A series of minibinder variants against ribosomal processing cysteine protease Prp

The target was the ribosomal processing cysteine protease Prp from Lactobacillales.

Target sequence: MIKGTFKRDDSGRINSYKITGHADTGEYGYDIVCAAVSVLAINAVNGIDSLAGVQPMVNSDEENGGYLYVEVPSANTQEQSNIIQILLESLLLGMQSVQEQYNDYVQLETIQ

Starting binder sequence: SGKIRQIASAVQALAFFFGIPVSKSIKAKIARAKENPDPELLKELMEEFKKTVLEFADKQPPEFKELILIAFNMIDQMYQRFRQ

Predicted starting complex, target first:
């Protein structure tokens, strides 16, 4: 099961996301979903770096199953903050689309 | 320095999510890059990881190969921007 967790602050802005998943199972459907999720998650990091000009904190760990944790620092300008939120909301929309097609493989939650 | 840690973490995540078998050498470079960032270490990591990714991707069905290479290219673009 691939799990995506998005954390929102009191104003409703996304300030971090975490994606956990089990590595290569040899199951064709699971492998496609892992690929789709990985592309979306890595693209969001690339977008924050390239388009917002803000360096997100990116963390990964093998010991408790694979995960990607991305935390967004406070932006210096409202423009940077807006770009980051558009990119993060776009990531959430993409993950929801994957979940709708592959609900047996993906679980999403939003926390505060 | 923060960019080096960001790229090393992205490499680790890509390898894990796609189930790419990485050597002890690559694992050691990832750990060191995250703990004590060094541009030459990152260069060695990216060169070695690219070879590993290409070998793994060639063994996969075409649609998985394409997605693996797209994800790797995103990380490589982050690295190329860092080099400049």
């Amino acid at each position: 099961m691939i799990k995506g967790t998005f954390k929102r602050d009191d104003s409703g802005r996304i300030n971090s996301y975490k994606i956990t998943g089990h590595a290569d199972t040899g199951e064709y459907g699971y492998d496609i979903v892992c690929a789709a999720v990985s592309v979306l998650a890595i693209n969001a990091v690339n977008g924050i770096d390239s388009l917002a000009g803000v360096q997100p904190m990116v963390n990964s760990d093998e010991e408790n199953g694979g995960y990607l944790y991305v935390e967004v620092p406070s932006a210096n300008t409202q423009e940077q903050s807006n770009i980051i939120q558009i990119l993060l909301e776009s990531l959430l929309l993409g993950m929801q689309s994957v979940q709708e097609q592959y609900n047996d493989y993906v679980q999403l939650e939003t926390i505060q | 320095s923060g960019k080096i840690r960001q790229i090393a973490s992205a490499v680790q995540a890509l390898a894990f999510f796609f189930g790419i078998p990485v050597s002890k050498s690559i694992k050691a470079k990832i750990a060191r890059a995250k703990e004590n960032p060094d541009p030459e270490l990152l260069k060695e990591l990216m060169e070695e990881f690219k070879k590993t990714v290409l070998e793994f991707a060639d063994k996969q069905p075409p649609e998985f190969k394409e997605l693996i290479l797209i994800a790797f290219n995103m990380i490589d673009q982050m690295y190329q921007r860092f080099r400049q």

Nothing here was measured: all structures and binding effects are computational predictions.

The first step, A13F, left predicted binding about the same. In binder helix 1, A13 had packed on target L68, and the phenylalanine also reached S38, I42 and Y67. Binder F17 meanwhile lost target Y67 and L68, so one ring may largely have replaced the other. The starting design remained the reference.

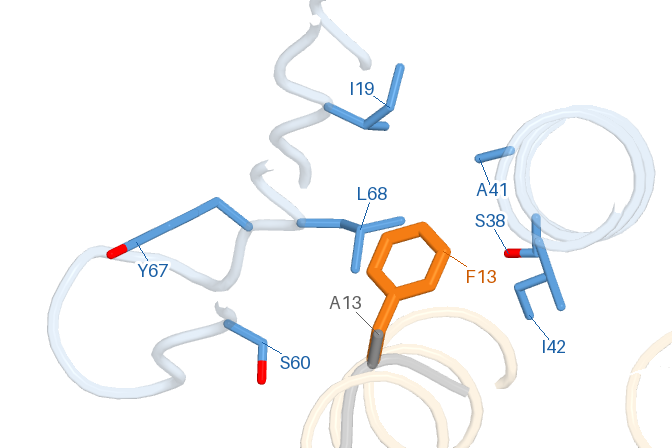
A13F beside target S38, I42, Y67 and L68, with the old side chain gray, the new one orange and target residues blue. Dashes in these pictures mark polar contacts in a single prediction; the text counts only contacts that most of the models share.

F18V gave a predicted gain and became the reference. The phenylalanine, in helix 1, had lain against target A35 and S38, whereas valine kept only A35. Binder S9 and F17 picked up target N59 and T20, respectively, suggesting that a smaller side chain let the helix settle better.

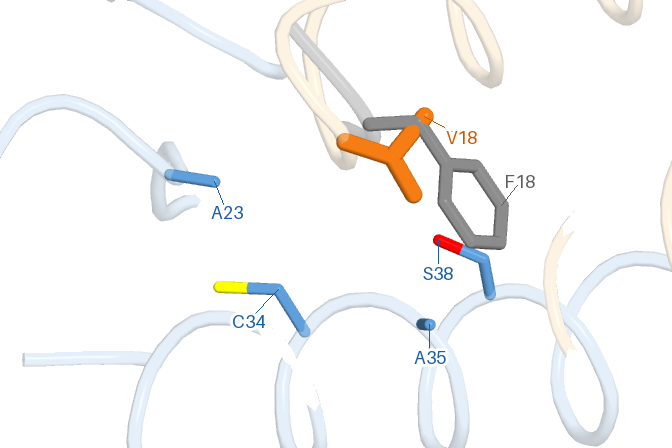
F18V with target A23, C34, A35 and S38.

With F16S, also in helix 1, the modelled interface improved, and the mutation was kept. The ring had rested on target loop residues E62 and G66. Serine retained E62, and binder Q12 gained target D61. This acidic, glycine-rich loop may be a poor partner for a wholly nonpolar ring.

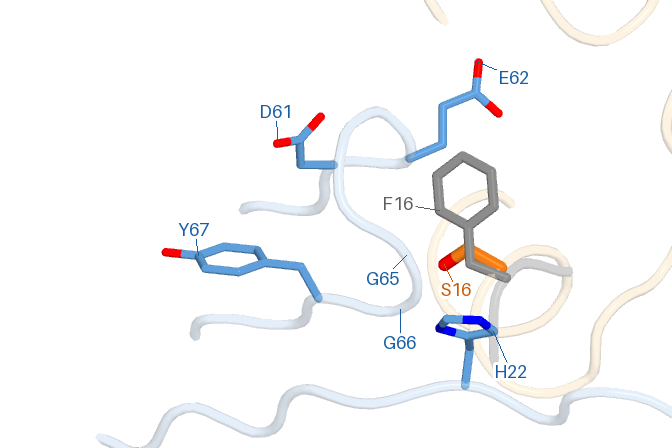
F16S near target D61, E62, G65 and G66.

Pairing A10F with K27Y made no appreciable predicted difference, and neither was retained. In helix 1, A10 had only grazed target I42, while phenylalanine packed on I42, V45, V58 and L68. Position 27, in helix 2, touched target E62 either way. Losses elsewhere, including the salt bridge from binder R81 to target D49, may have offset the added packing.

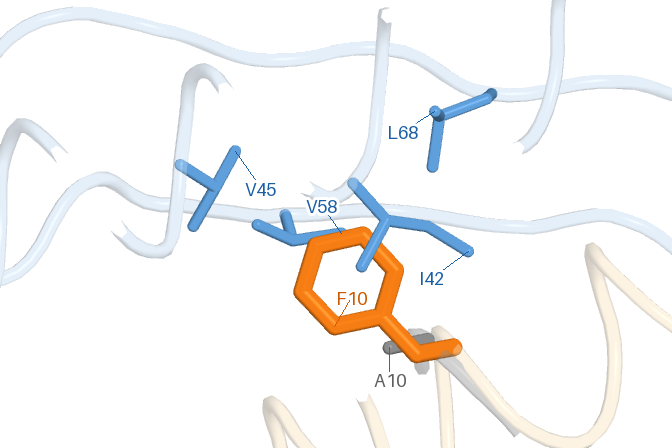
A10F among target I42, V45, V58 and L68.

I70T, in helix 4, was predicted to weaken binding and was dropped. Both side chains packed on target V39, so the contacts alone did not explain this. A smaller, more polar residue plausibly made a poorer neighbor for valine.

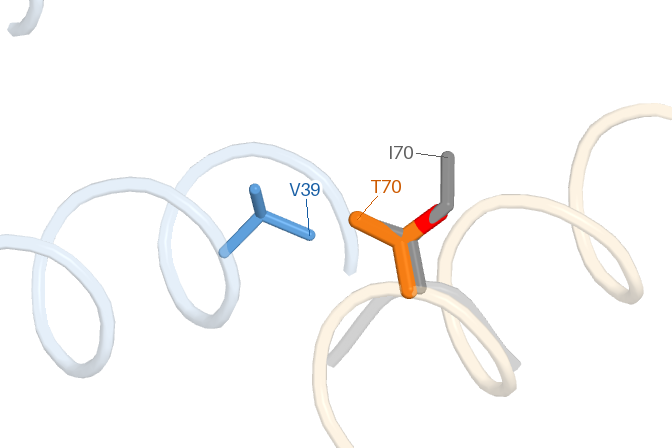
I70T next to target V39.

Q77N produced a poorer predicted binder, leaving the reference unchanged. The helix 4 glutamine had just reached target N46, and the shorter asparagine held no steady contact. Binder R81 also traded its salt bridge to target D49 for a hydrogen bond to S50, which may have contributed.

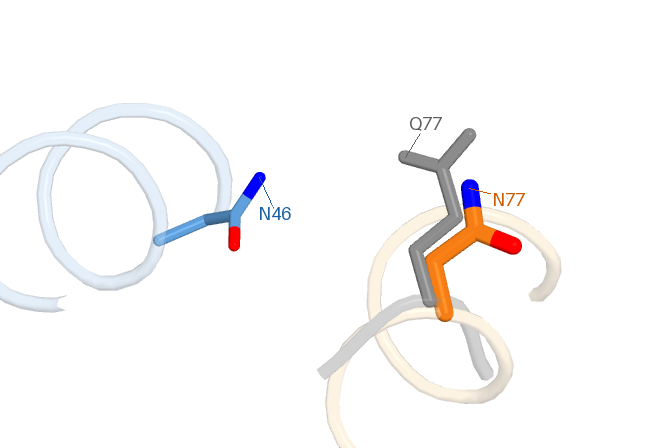
Q77N and target N46.

S9N and F17L together were neutral in the prediction and were not carried forward. In helix 1, asparagine preserved the serine's contacts with target V58 and S60, adding hydrogen bonds to S60 and packing on N59. Leucine kept target I19, G66 and the backbone hydrogen bond to A23, but gave up T20, G21, Y67 and L68. Opposing effects may have cancelled, though neither mutation was tested alone.

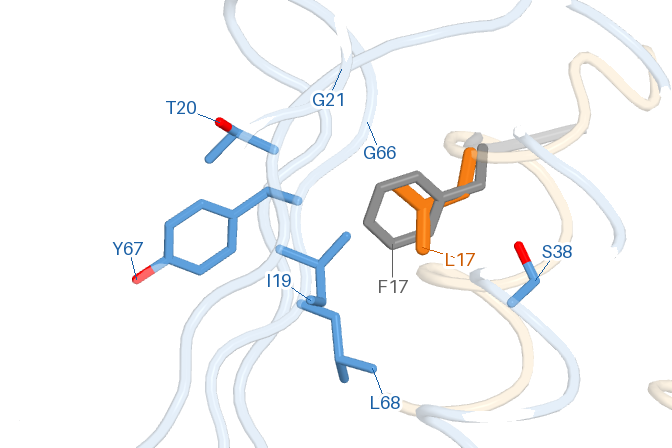
F17L with target I19, T20, G21, G66, Y67 and L68.

The modelled interface deteriorated with P61V, which was set aside. This binder loop position packed on target Y28 before and after, but binder L67 lost target I32. Proline's restricted backbone may have helped position the start of helix 4.

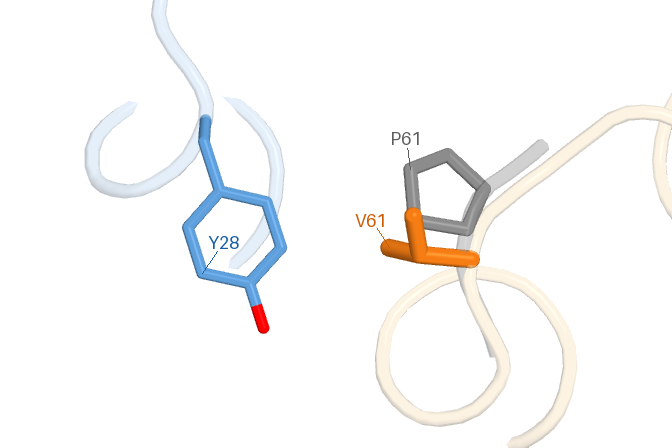
P61V beside target Y28.

The next step repeated A13F, now alongside V18 and S16, and it was predicted to strengthen binding, making this the reference. Where alanine had touched only target L68, the ring also packed on I19, S38, I42 and Y67. Binder F17 again surrendered target Y67 and L68 and gained I2, but this time also gained C34 and V37. The smaller residues at 16 and 18 may have allowed both rings to fit productively.

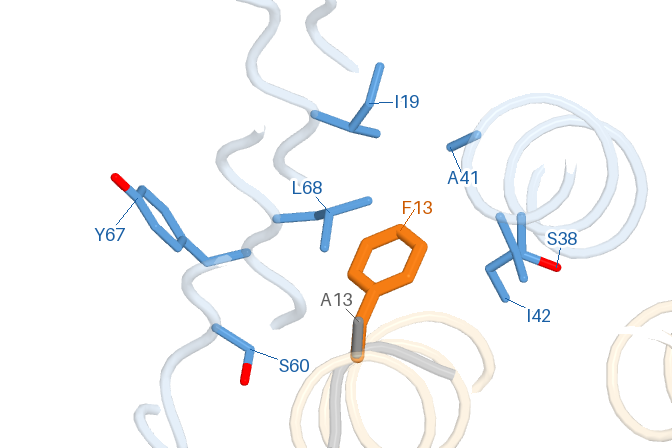
A13F among target I19, S38, I42, Y67 and L68.

K34M, in helix 2, had little predicted effect, and the lysine stayed. It had hydrogen-bonded to both the backbone and side chain of target S60, which methionine merely brushed. A new hydrogen bond from binder Q12 to that backbone perhaps compensated.

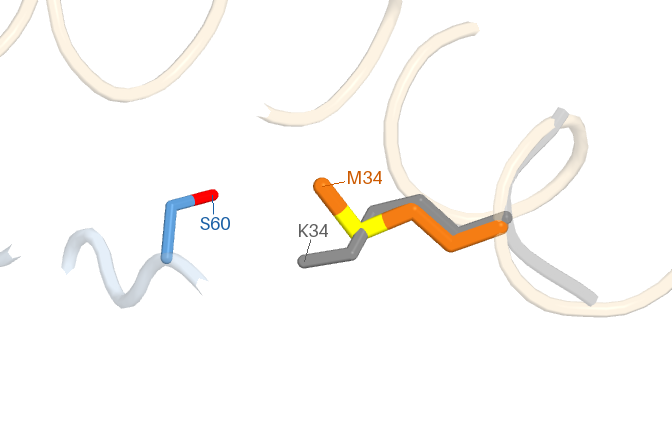
K34M and target S60.

Combining G2L with A71Y brought a large predicted loss, and both were discarded. Position 2, in helix 1, scarcely met target Q55 in either form. In helix 4, A71 had sat lightly against target S38, V39 and I42, and tyrosine packed on them directly. However, binder F13 and I75 lost target I42, and binder V18 lost target A35. The tyrosine probably crowded its neighbors off the target helix, although its effect was not isolated.

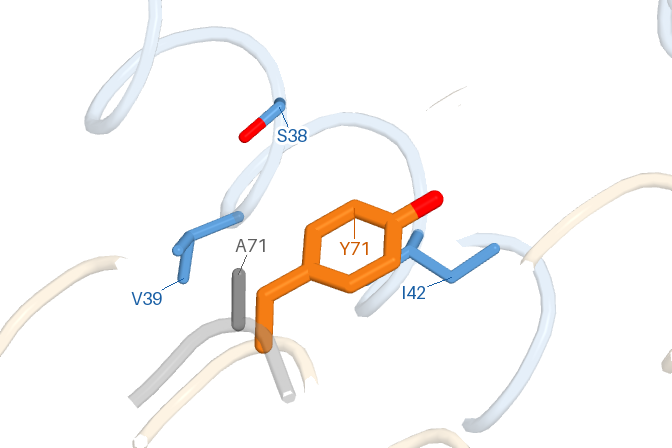
A71Y facing target S38, V39 and I42.

Predicted binding hardly moved with S16H, so serine was retained. It had only skimmed the target loop in this reference, whereas histidine packed on G65 and G66 and hydrogen-bonded to the G66 backbone. A polar ring was apparently tolerated, so size alone seemed unlikely to explain the earlier result with phenylalanine.

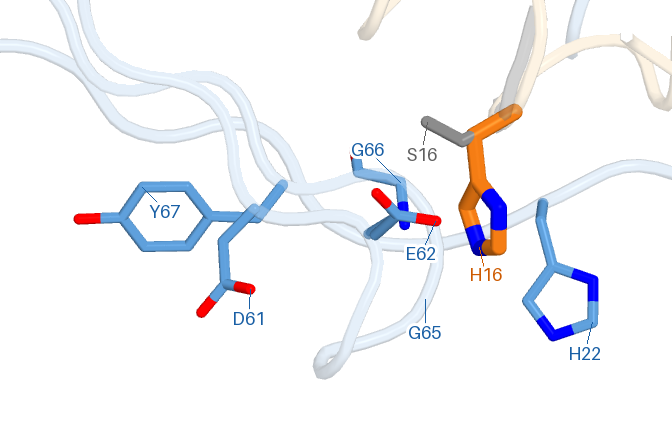
S16H near target H22, D61, G65 and G66.

Q6R came out level with the reference in the prediction and was not adopted. The helix 1 glutamine had packed on target V45 and V58. Arginine added P56 and D49, forming a salt bridge with the latter. The cost of desolvating and ordering a long charged side chain may have absorbed any benefit.

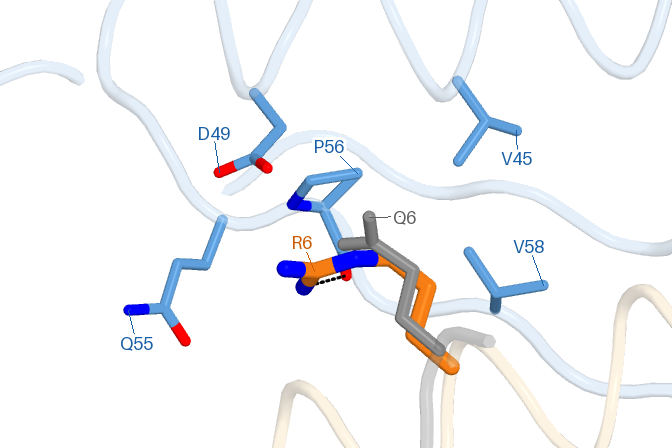
Q6R with target V45, D49, P56 and V58.

Q6M with M74A yielded a better predicted binder, and both entered the reference. M6 covered the same target residues as arginine had, without the charge. In helix 4, M74 had packed on target V39 and N43, while alanine only grazed I42, N43 and N46. Binder L14 gained target I42, and binder F13 gained target G66. Nonpolar packing at 6, reduced bulk at 74, or both could have been responsible.

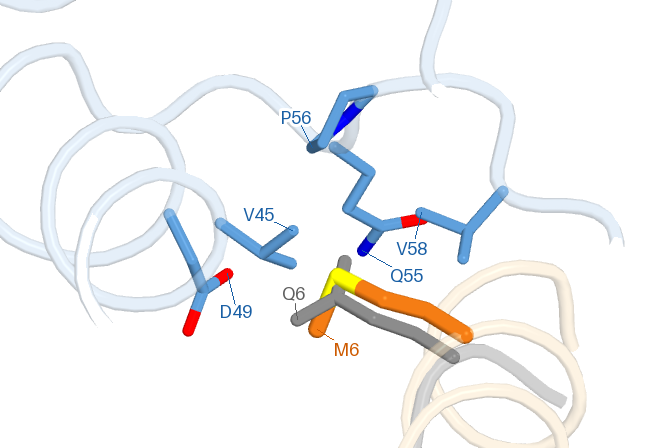
Q6M with target V45, D49, P56 and V58.

S9Q plus E63W was expected to hurt binding, and the pair was rejected. Glutamine added hydrogen bonds to target S60 and packing on N59, while binder K34 lost its bond to the S60 backbone. In helix 4, tryptophan replaced the glutamate's hydrogen bond to target Y28 with packing on Y28, D31 and I32. Binder P61 lost target Y28, and binder F13 lost target S38. Either larger residue may have displaced useful interactions.

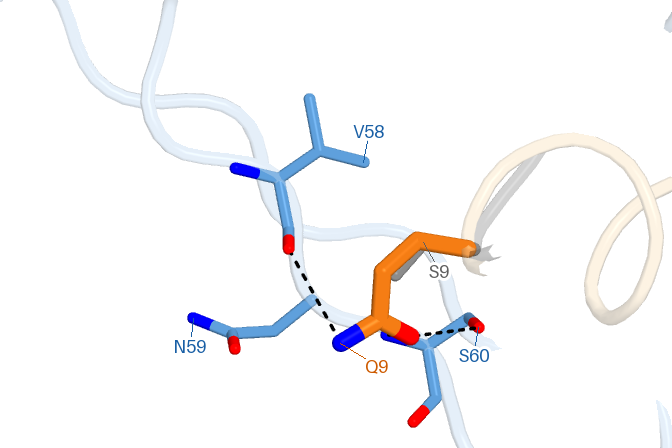
S9Q alongside target V58, N59 and S60.

F13V led to a predicted loss, so phenylalanine stayed. Valine held target I42 and L68 but no longer reached I19, S38, G66 or Y67. Binder F17 returned to target Y67 and L68 at the expense of I2 and C34. Valine was presumably too short to fill the site, and its branching also suits a helix less well.

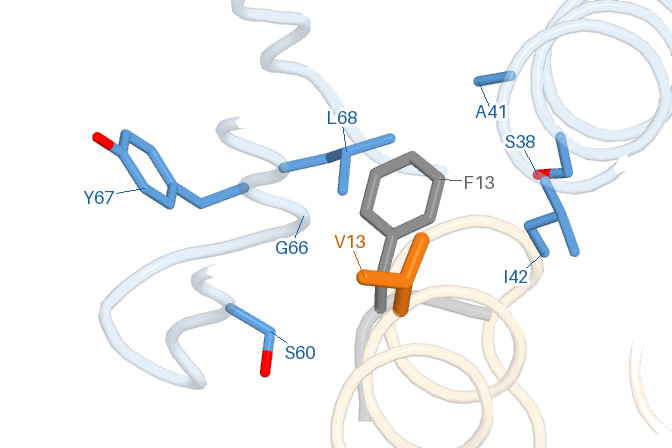
F13V among target S38, I42, G66, Y67 and L68.

With Q77T and R81F, both in helix 4, the modelled interface deteriorated sharply, and neither was kept. In this reference Q77 hydrogen-bonded to target N46, which threonine hardly reached. R81 had hydrogen-bonded to the side chain and backbone of target N46 and formed a salt bridge with D49, whereas phenylalanine kept only the packing on S50. Removing this polar network was the likely cause, though the two mutations could not be separated.

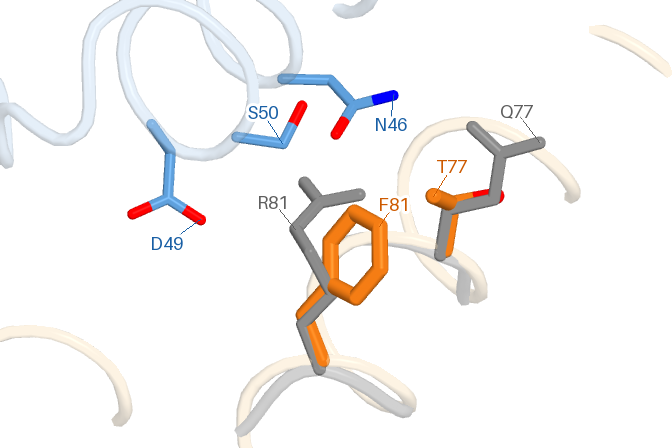
R81F and Q77T with target N46, D49 and S50.

The best design overall carried Q6M, A13F, F16S, F18V and M74A. It was a far better predicted binder than the start, with a confidently modelled interface.

Final binder sequence: SGKIRMIASAVQFLASFVGIPVSKSIKAKIARAKENPDPELLKELMEEFKKTVLEFADKQPPEFKELILIAFNAIDQMYQRFRQ

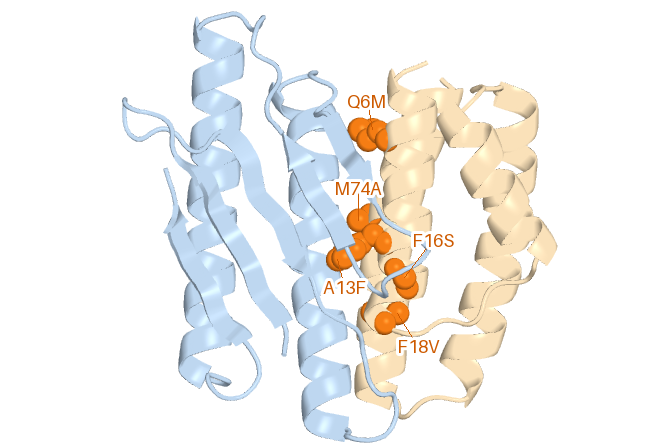
The whole final complex, with the target pale blue, the binder pale orange and side chains that differ from the start as orange spheres.

For this target, the predictions favored a nonpolar core on binder helix 1. F13 lay against target I19, I42, Y67 and L68, with binder F17 beside it reaching target I2, C34 and V37. Binder M6, favored together with A74, covered target V45, P56 and V58. Around this core, polar binder residues S9, Q12 and K34 hydrogen-bonded to target S60, although the lysine was replaceable. Helix 4 did best with hydrophobic I70 on target V39, Q77 bonded to target N46, and R81 engaging target N46 and D49. In the binder loop facing target Y28, proline was preferred to valine.

The predictions argued against phenylalanine at binder positions 16 and 18, where a polar residue and a compact nonpolar one, respectively, fared better. They also disfavored shrinking F13 once those neighbors were in place and, on the evidence of paired mutations, adding bulk at 71 or stripping the polar contacts of 77 and 81. Extra contacts alone often brought no predicted gain, particularly when neighboring residues lost theirs.